Mutating a nanobody against a bacterial acetyltransferase

The target was a putative acetyltransferase from bacteria, and the sequence used may represent only one domain of it. The site was a surface of loops, helices and strands, where acidic side chains lay among tyrosines. The binder was a nanobody of 124 residues. Every structure and outcome described here was computed, and none was measured.

Target sequence: MLQITFESPNQPEIIALIADLDAYQLTLYPPEAVYALDVPSLLQPHVKFAVARDAENTIVGCAAVVLYPEYGEVKRMYVKPAVRGLGAAKKLMALLEQAAREAACPVMTLETGPSQPEAIALYQRQGFERCGPFGDYRDDPLSVFMQKRLG

Starting nanobody: QVQLVESGGGLVQAGGSLTLSCVASGRTISTYNMGWFRQAPGKEREFVAAITRRRGTTNYADSVKGRFTISRDDAKNTVYLQMNSLKPEETAVYYCAAGQSPKYPDREEYYVYWGQGTQVTVSS

In silico complex, binder last:
Amino acid sequence: MLQITFESPNQPEIIALIADLDAYQLTLYPPEAVYALDVPSLLQPHVKFAVARDAENTIVGCAAVVLYPEYGEVKRMYVKPAVRGLGAAKKLMALLEQAAREAACPVMTLETGPSQPEAIALYQRQGFERCGPFGDYRDDPLSVFMQKRLG
Amino acid sequence: QVQLVESGGGLVQAGGSLTLSCVASGRTISTYNMGWFRQAPGKEREFVAAITRRRGTTNYADSVKGRFTISRDDAKNTVYLQMNSLKPEETAVYYCAAGQSPKYPDREEYYVYWGQGTQVTVSS
């Protein structure tokens, strides 16, 4: 049974989990794509950080949403392989969408990479569709942009 | 961690020019939007200029447009503020800041690292 709650990202287990995500992404992408948000940036008030814990209270996944009036950008989505298939990513996203709706945010957005087709498929099943770059992103062959309108 | 150190402040006569520098250490500024803010005595800190990381888009406060220019040199891990035609009301402590939010580069709440500031004094 997974518990999904908002928690501080400034925890040793979260720092280790983010390091695991970074290590994986460095096998696929250049470093600037891997270090998009550091822990101080995740602690800002407009950022909501969600944590998935198992029955032993072990952190098994995380995700954040960075909230602006125009959109909420999903960042740092990661679920440990051992708990894949338990719906952790879907439950994390649902909590982030709740935060976005409470902030009257009309759209959820994300950036991912073409070397992660399983992630793209997962987001599509959750109602995301491909879109153009948002915010200060450029068109980039290493980037796949997706959005989901809320409401 | 990012440490930011400003330099280049000082005393200058009205109409004069100064160049401020902000050298970063700890991490490359290539992943950060960089901004300059200033605080005059008894006033709230206000936005001066910003430059985004990906597009290099510049933003300026209305009061400084056409006179101030922000630039960045990621290879030197440095951001600059060229200030021309300085006015006495621009006397303030100038702060360099770094943040990772892709929106609202003119809002200080989106910056997480701050320098100690450098004093600029513009005499009449």

Residues are numbered sequentially along each chain, without an antibody numbering scheme. In the starting model, the nanobody's first binding loop, CDR1, reached the target's Asp38, and CDR2 lay against target residues Asp136 to Arg138. CDR3 spanned the target from Ala36 to His46 and from Tyr68 to Tyr71. Each step made one mutation in the incumbent, the best design so far, and was judged against it.

The first step put leucine in place of Arg53 in CDR2, and the modelled interface improved. The arginine had only grazed the target's Glu32 and Asp136, whereas the leucine made a backbone hydrogen bond to Asp136. Since the bond used the main chain, the smaller residue may have helped by letting the loop settle differently. Although the binder's Ser101 lost its hydrogen bond to the target's Tyr68, this design became the incumbent.

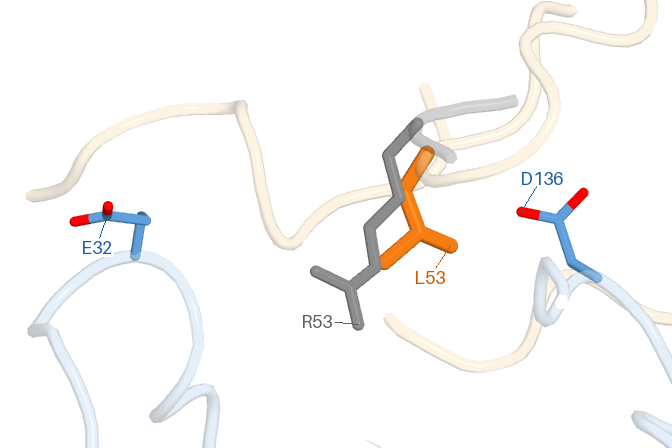
Leucine in place of Arg53 near Glu32 and Asp136, with the old side chain gray, the new one orange and target residues blue. Throughout, dashed lines are the polar contacts of just the one model drawn; the text follows the consensus of the predictions, so the two can differ.

Aspartate in place of Ser101 in CDR3 was disfavored by the calculation. Serine had packed against the target's His46 and Tyr68 and hydrogen-bonded to His46. Aspartate bonded to both, but no longer packed against His46, and the binder's Gln100 and Tyr104 also lost some packing. A negative charge on this acidic surface may have cost more than the added bonding returned.

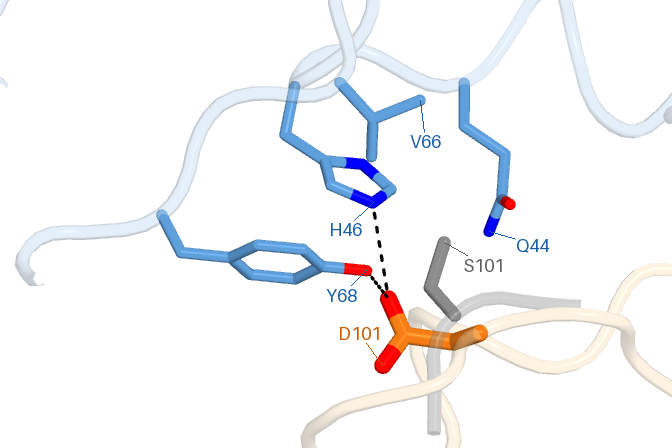
Aspartate in place of Ser101, with the target's Gln44, His46, Val66 and Tyr68.

Arginine in place of Lys103 in CDR3 was expected to reduce affinity. Lysine had rested against the target's Tyr68 and Glu70; arginine lay against Tyr68 and Tyr71 and formed a salt bridge with Glu70. Meanwhile, the binder's Ser101 switched its hydrogen bond from the target's His46 to Tyr68. The contacts did not clearly explain the result, a reminder that a new salt bridge need not improve a design.

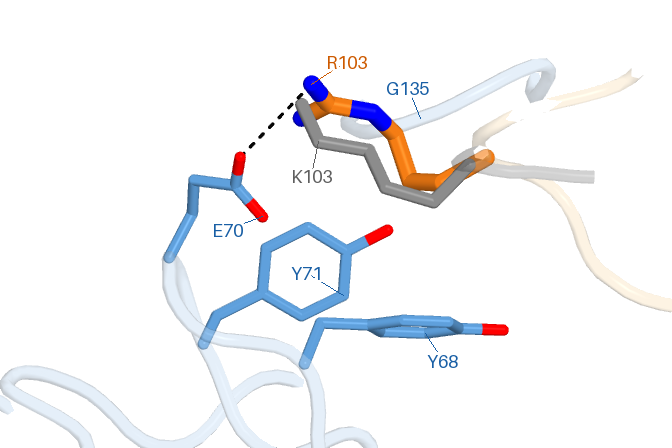
Arginine in place of Lys103, with the target's Tyr68, Glu70, Tyr71 and Gly135.

With valine in place of Tyr110 in CDR3, the modelled interface deteriorated sharply. The tyrosine had packed against the target's His46, and the variant could not be placed reliably on the target. A short, branched side chain probably could not replace the reach and flat face of the ring.

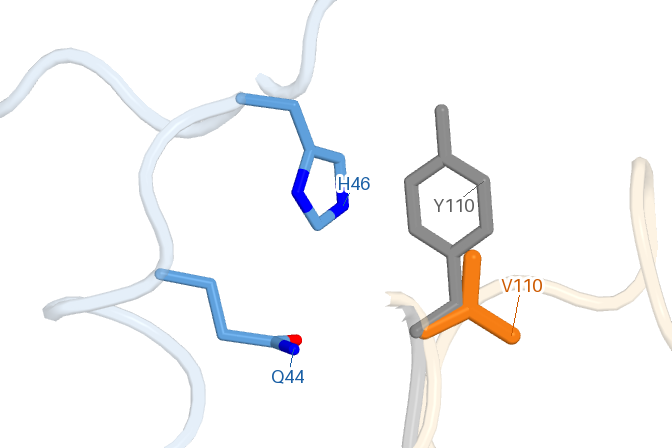
Valine in place of Tyr110, overlaid on the earlier design's pose, with the target's Gln44 and His46.

Glycine in place of Arg55 in CDR2 brought a predicted loss. Arginine had packed against the target's Asp136 and joined in hydrogen bonds with Asp136, Tyr137 and Arg138, each involving main-chain atoms. Glycine kept no steady contact. The binder's Thr52 and Arg54 also lost contacts with Asp136, and Arg54 gained others at the target's Glu32 and Ala33, suggesting that the loop had slipped from an anchor.

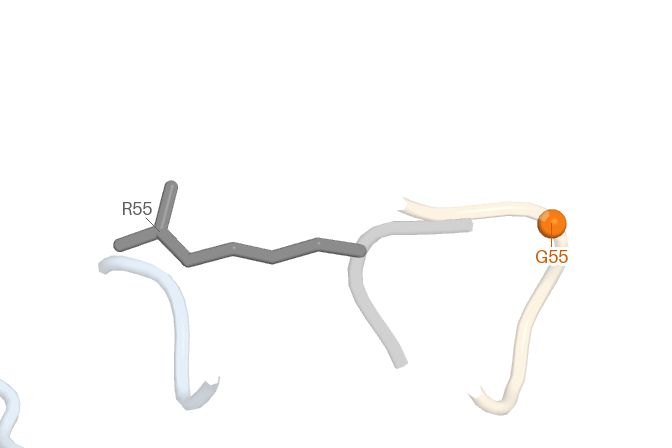
Glycine in place of Arg55, with the old binder overlaid on the new pose and no target residue near enough to draw.

The calculation strongly disfavored phenylalanine in place of Val112 in CDR3. Valine had sat against the target's Pro40 and Gln44, but with phenylalanine no dependable binding arrangement emerged. Both side chains are hydrophobic, so the likely difficulty was fitting a large ring into a space suited to a compact group.

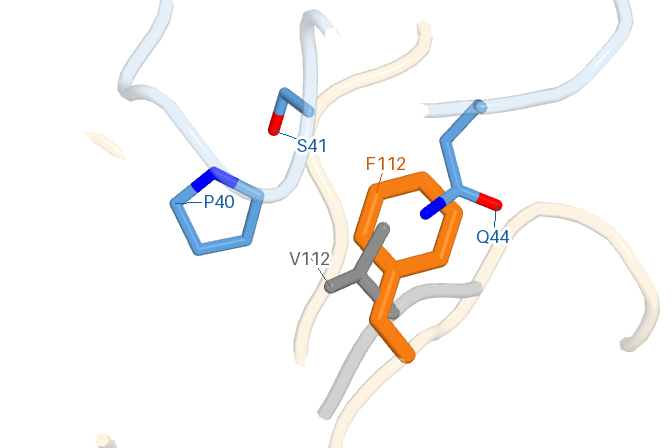
Phenylalanine in place of Val112, with the target's Pro40, Ser41 and Gln44.

Serine in place of Gln100 in CDR3 was predicted to be tolerated, with no clear change. Glutamine had hydrogen-bonded to the target's Ser41 and to the backbone of Ala36 and Asp38, while packing against Leu37 and Ser41. Serine merely brushed those last residues. New bonds from the binder's Ser101 and Lys103 to the target's Tyr68 and Glu70, respectively, may have compensated. The incumbent kept its glutamine.

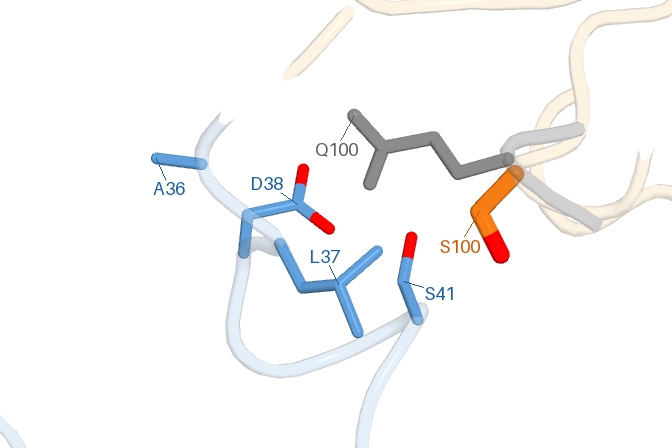
Serine in place of Gln100, with the target's Ala36, Leu37, Asp38 and Ser41.

Glutamate in place of Tyr111 in CDR3 was predicted to be highly damaging. The tyrosine had made only glancing contact with the target's Gln44, yet the variant's position on the target became uncertain. So slight a contact could not explain this. The ring may have supported the loop's shape, or the new charge may have been unwelcome near the target's Asp38.

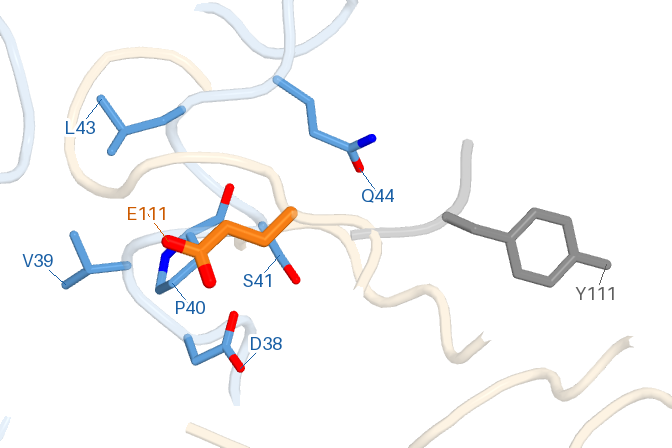
Glutamate in place of Tyr111, overlaid on the earlier design's pose, with target residues including Asp38, Pro40 and Gln44.

Tryptophan in place of Tyr110 gave a predicted loss. The larger ring kept tyrosine's packing against the target's His46 and extended it to Pro45. However, the binder's Ser101 lost its hydrogen bond to His46, and both Ser101 and Tyr104 stopped packing against the target's Tyr68. Together with the valine result, this suggested that an aromatic ring suited the position, but extra bulk disturbed its neighbors.

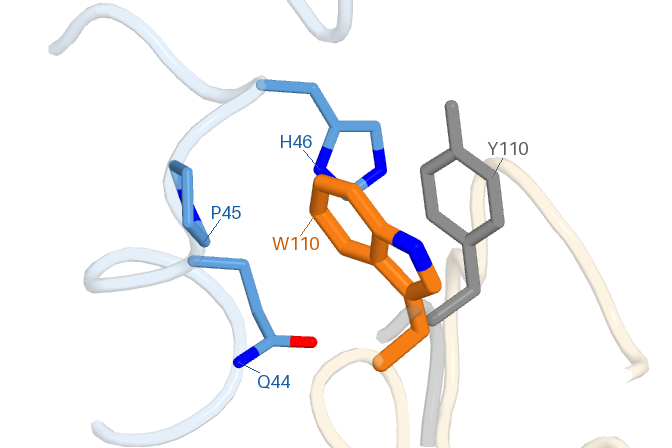
Tryptophan in place of Tyr110, with the target's Gln44, Pro45 and His46.

Arginine in place of Tyr104 in CDR3 was expected to reduce affinity greatly. Tyrosine had packed against the target's Tyr68 and Pro69 and hydrogen-bonded to Glu70. The variant yielded no trustworthy model of the complex. Arginine could in principle pair with the glutamate, but that apparently did not replace a rigid ring offering both packing and a polar tip.

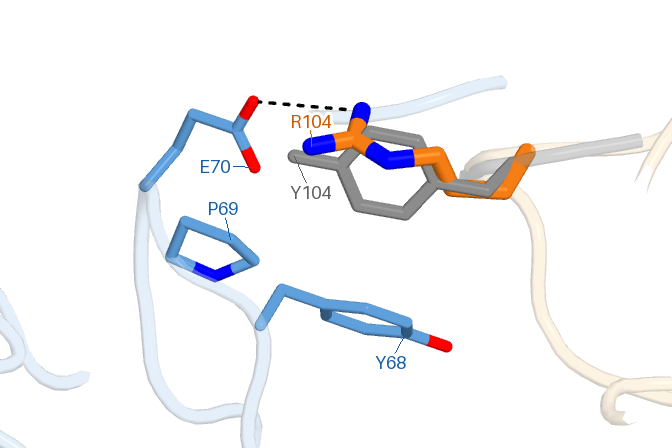
Arginine in place of Tyr104, with the target's Tyr68, Pro69 and Glu70.

Isoleucine in place of Ser30 in CDR1 left the modelled interface about as good as before. Serine had had no consistent contact, while isoleucine packed against the target's Glu32. A hydrocarbon side chain touching a charged residue presumably offered little benefit, and the mutation was not kept.

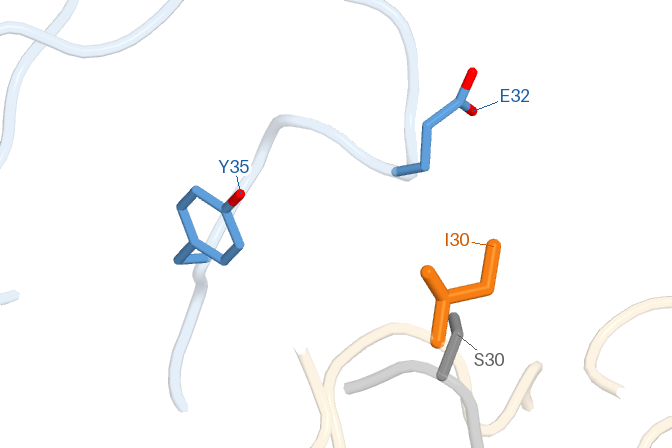
Isoleucine in place of Ser30, with the target's Glu32 and Tyr35.

The modelled interface deteriorated with glycine in place of Lys103. Lysine's packing against the target's Tyr68 and Glu70 gave way to faint contact with Tyr71, Gly135 and Asp136, and the binder's Gln100 lost its packing against the target's Ser41. Removing the side chain probably sacrificed useful surface and loosened the loop.

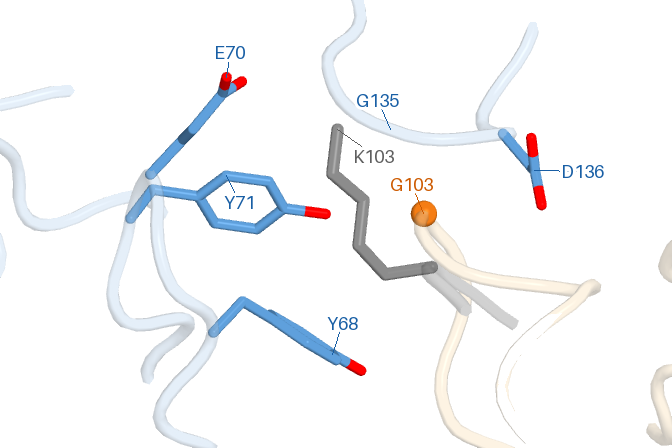
Glycine in place of Lys103, with the target's Tyr68, Glu70, Tyr71, Gly135 and Asp136.

Arginine in place of Ser101 was strongly disfavored by the calculation. Where serine had fitted against the target's His46 and Tyr68, the variant had no convincing placement at all. Since aspartate had also fared worse, the position seemed to prefer a small, neutral side chain to a charge of either sign.

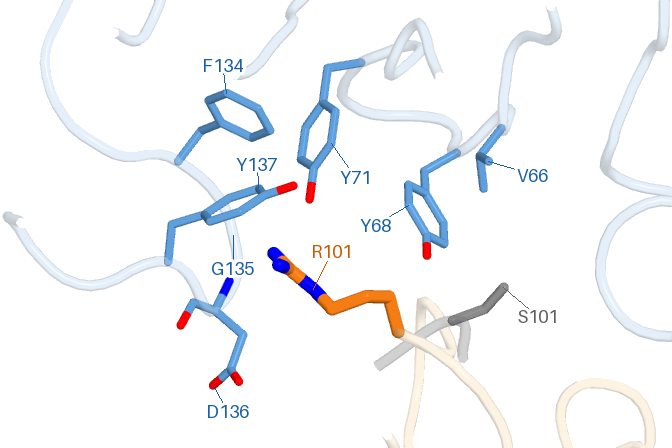
Arginine in place of Ser101, overlaid on the earlier design's pose, with target residues including Tyr68, Tyr71 and Asp136.

Arginine in place of Pro102 in CDR3 was expected to enhance affinity. Proline had simply packed against the target's Asp136. Arginine kept that packing, extended it to Tyr35 and Tyr137, and formed a salt bridge with Asp136. Its main chain hydrogen-bonded to the target's Tyr68 and to the backbone of Asp136, and its side chain also bonded to that backbone. A long, positive side chain plausibly suited this acidic, aromatic patch, and unlike proline, arginine has a backbone NH to donate. The binder's Thr52 lost its contacts with Asp136, while Arg54 gained a hold on the target's Glu32. This design became the incumbent.

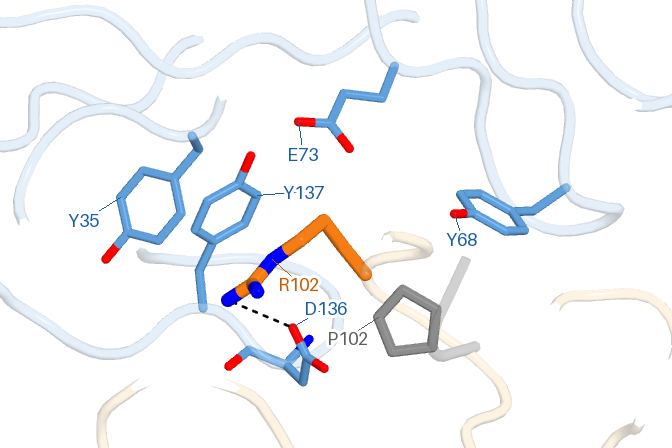
Arginine in place of Pro102, with the target's Tyr35, Tyr68, Glu73, Asp136 and Tyr137.

Lysine in place of Arg102 produced a large predicted loss. It preserved the main-chain hydrogen bonds and the packing against the target's Tyr35 and Tyr137, but lost the salt bridge, side-chain hydrogen bond and packing at Asp136. A new salt bridge between the binder's Arg54 and the target's Asp140 did not make up for this. Positive charge alone was apparently insufficient without arginine's flat guanidinium group, which can donate several hydrogen bonds at once.

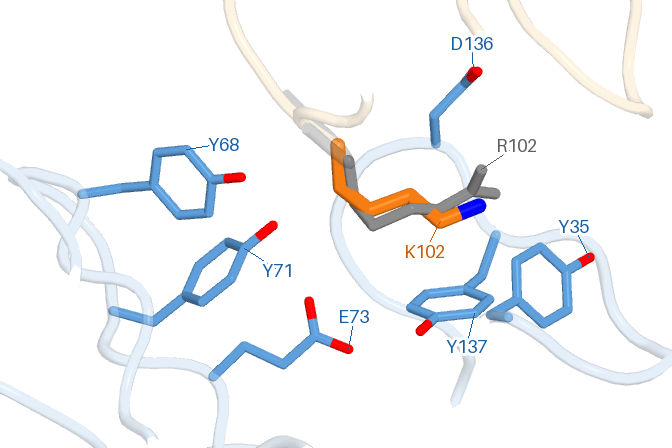
Lysine in place of Arg102, with target residues including Tyr35, Tyr68, Asp136 and Tyr137.

Tryptophan in place of Lys103 was predicted to be severely damaging. It packed against the target's Tyr68, Glu70 and Tyr71, as lysine did in this incumbent, and also reached Gly135. However, the neighboring Arg102 of the binder lost its side-chain hydrogen bond to the backbone of the target's Asp136. The bulky ring may have nudged that arginine, and it also removed a positive charge beside Glu70.

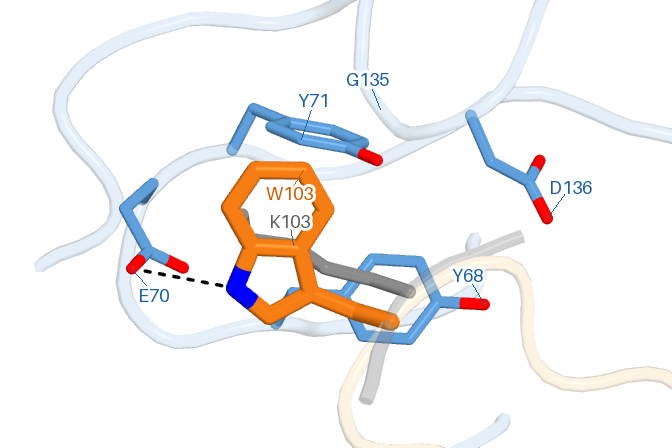
Tryptophan in place of Lys103, with the target's Tyr68, Glu70, Tyr71, Gly135 and Asp136.

The best design overall therefore carried leucine in place of Arg53 and arginine in place of Pro102. The calculation favored it far above the starting nanobody, although confidence in its modelled interface was only moderate.

Final nanobody: QVQLVESGGGLVQAGGSLTLSCVASGRTISTYNMGWFRQAPGKEREFVAAITLRRGTTNYADSVKGRFTISRDDAKNTVYLQMNSLKPEETAVYYCAAGQSRKYPDREEYYVYWGQGTQVTVSS

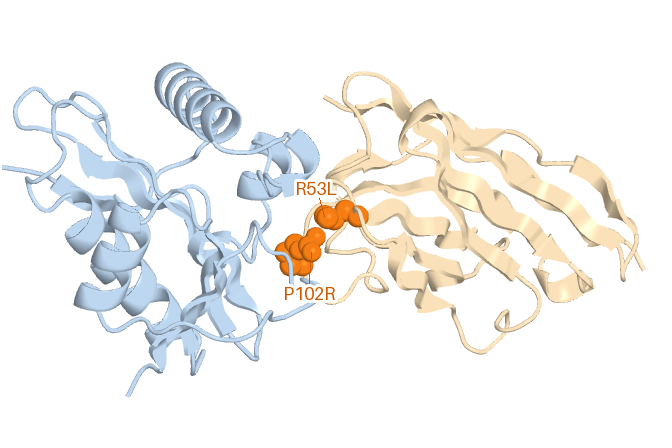
The final complex, with the target pale blue, the binder pale orange and the side chains that differ from the start as orange spheres.

For this target, the predictions favored arginine at binder position 102, pairing with the target's Asp136 and packing against Tyr35 and Tyr137. In CDR2 they favored leucine at 53, which ended up against the target's Tyr35, and arginine over glycine at 55, even though it finished near the like charge of the target's Arg138. Around the target's His46, Tyr68 and Glu70, they preferred tyrosines at binder positions 104 and 110, a small serine at 101, and lysine at 103 over arginine, glycine or tryptophan. Compact valine at 112 suited the target's Pro40 and Gln44, and Tyr111 beside it was worth keeping despite its scant contact. The binder's Tyr32 and Tyr113 hydrogen-bonded to the target's Asp38 but were never varied, while positions 30 and 100 each tolerated the one alternative tried.

The predictions argued against larger rings at binder positions 103, 110 and 112, charges at 101, glutamate at 111, and giving up the rings at 104 and 110. They also discouraged treating lysine and arginine as interchangeable, and favored added contacts only when the interface as a whole benefited.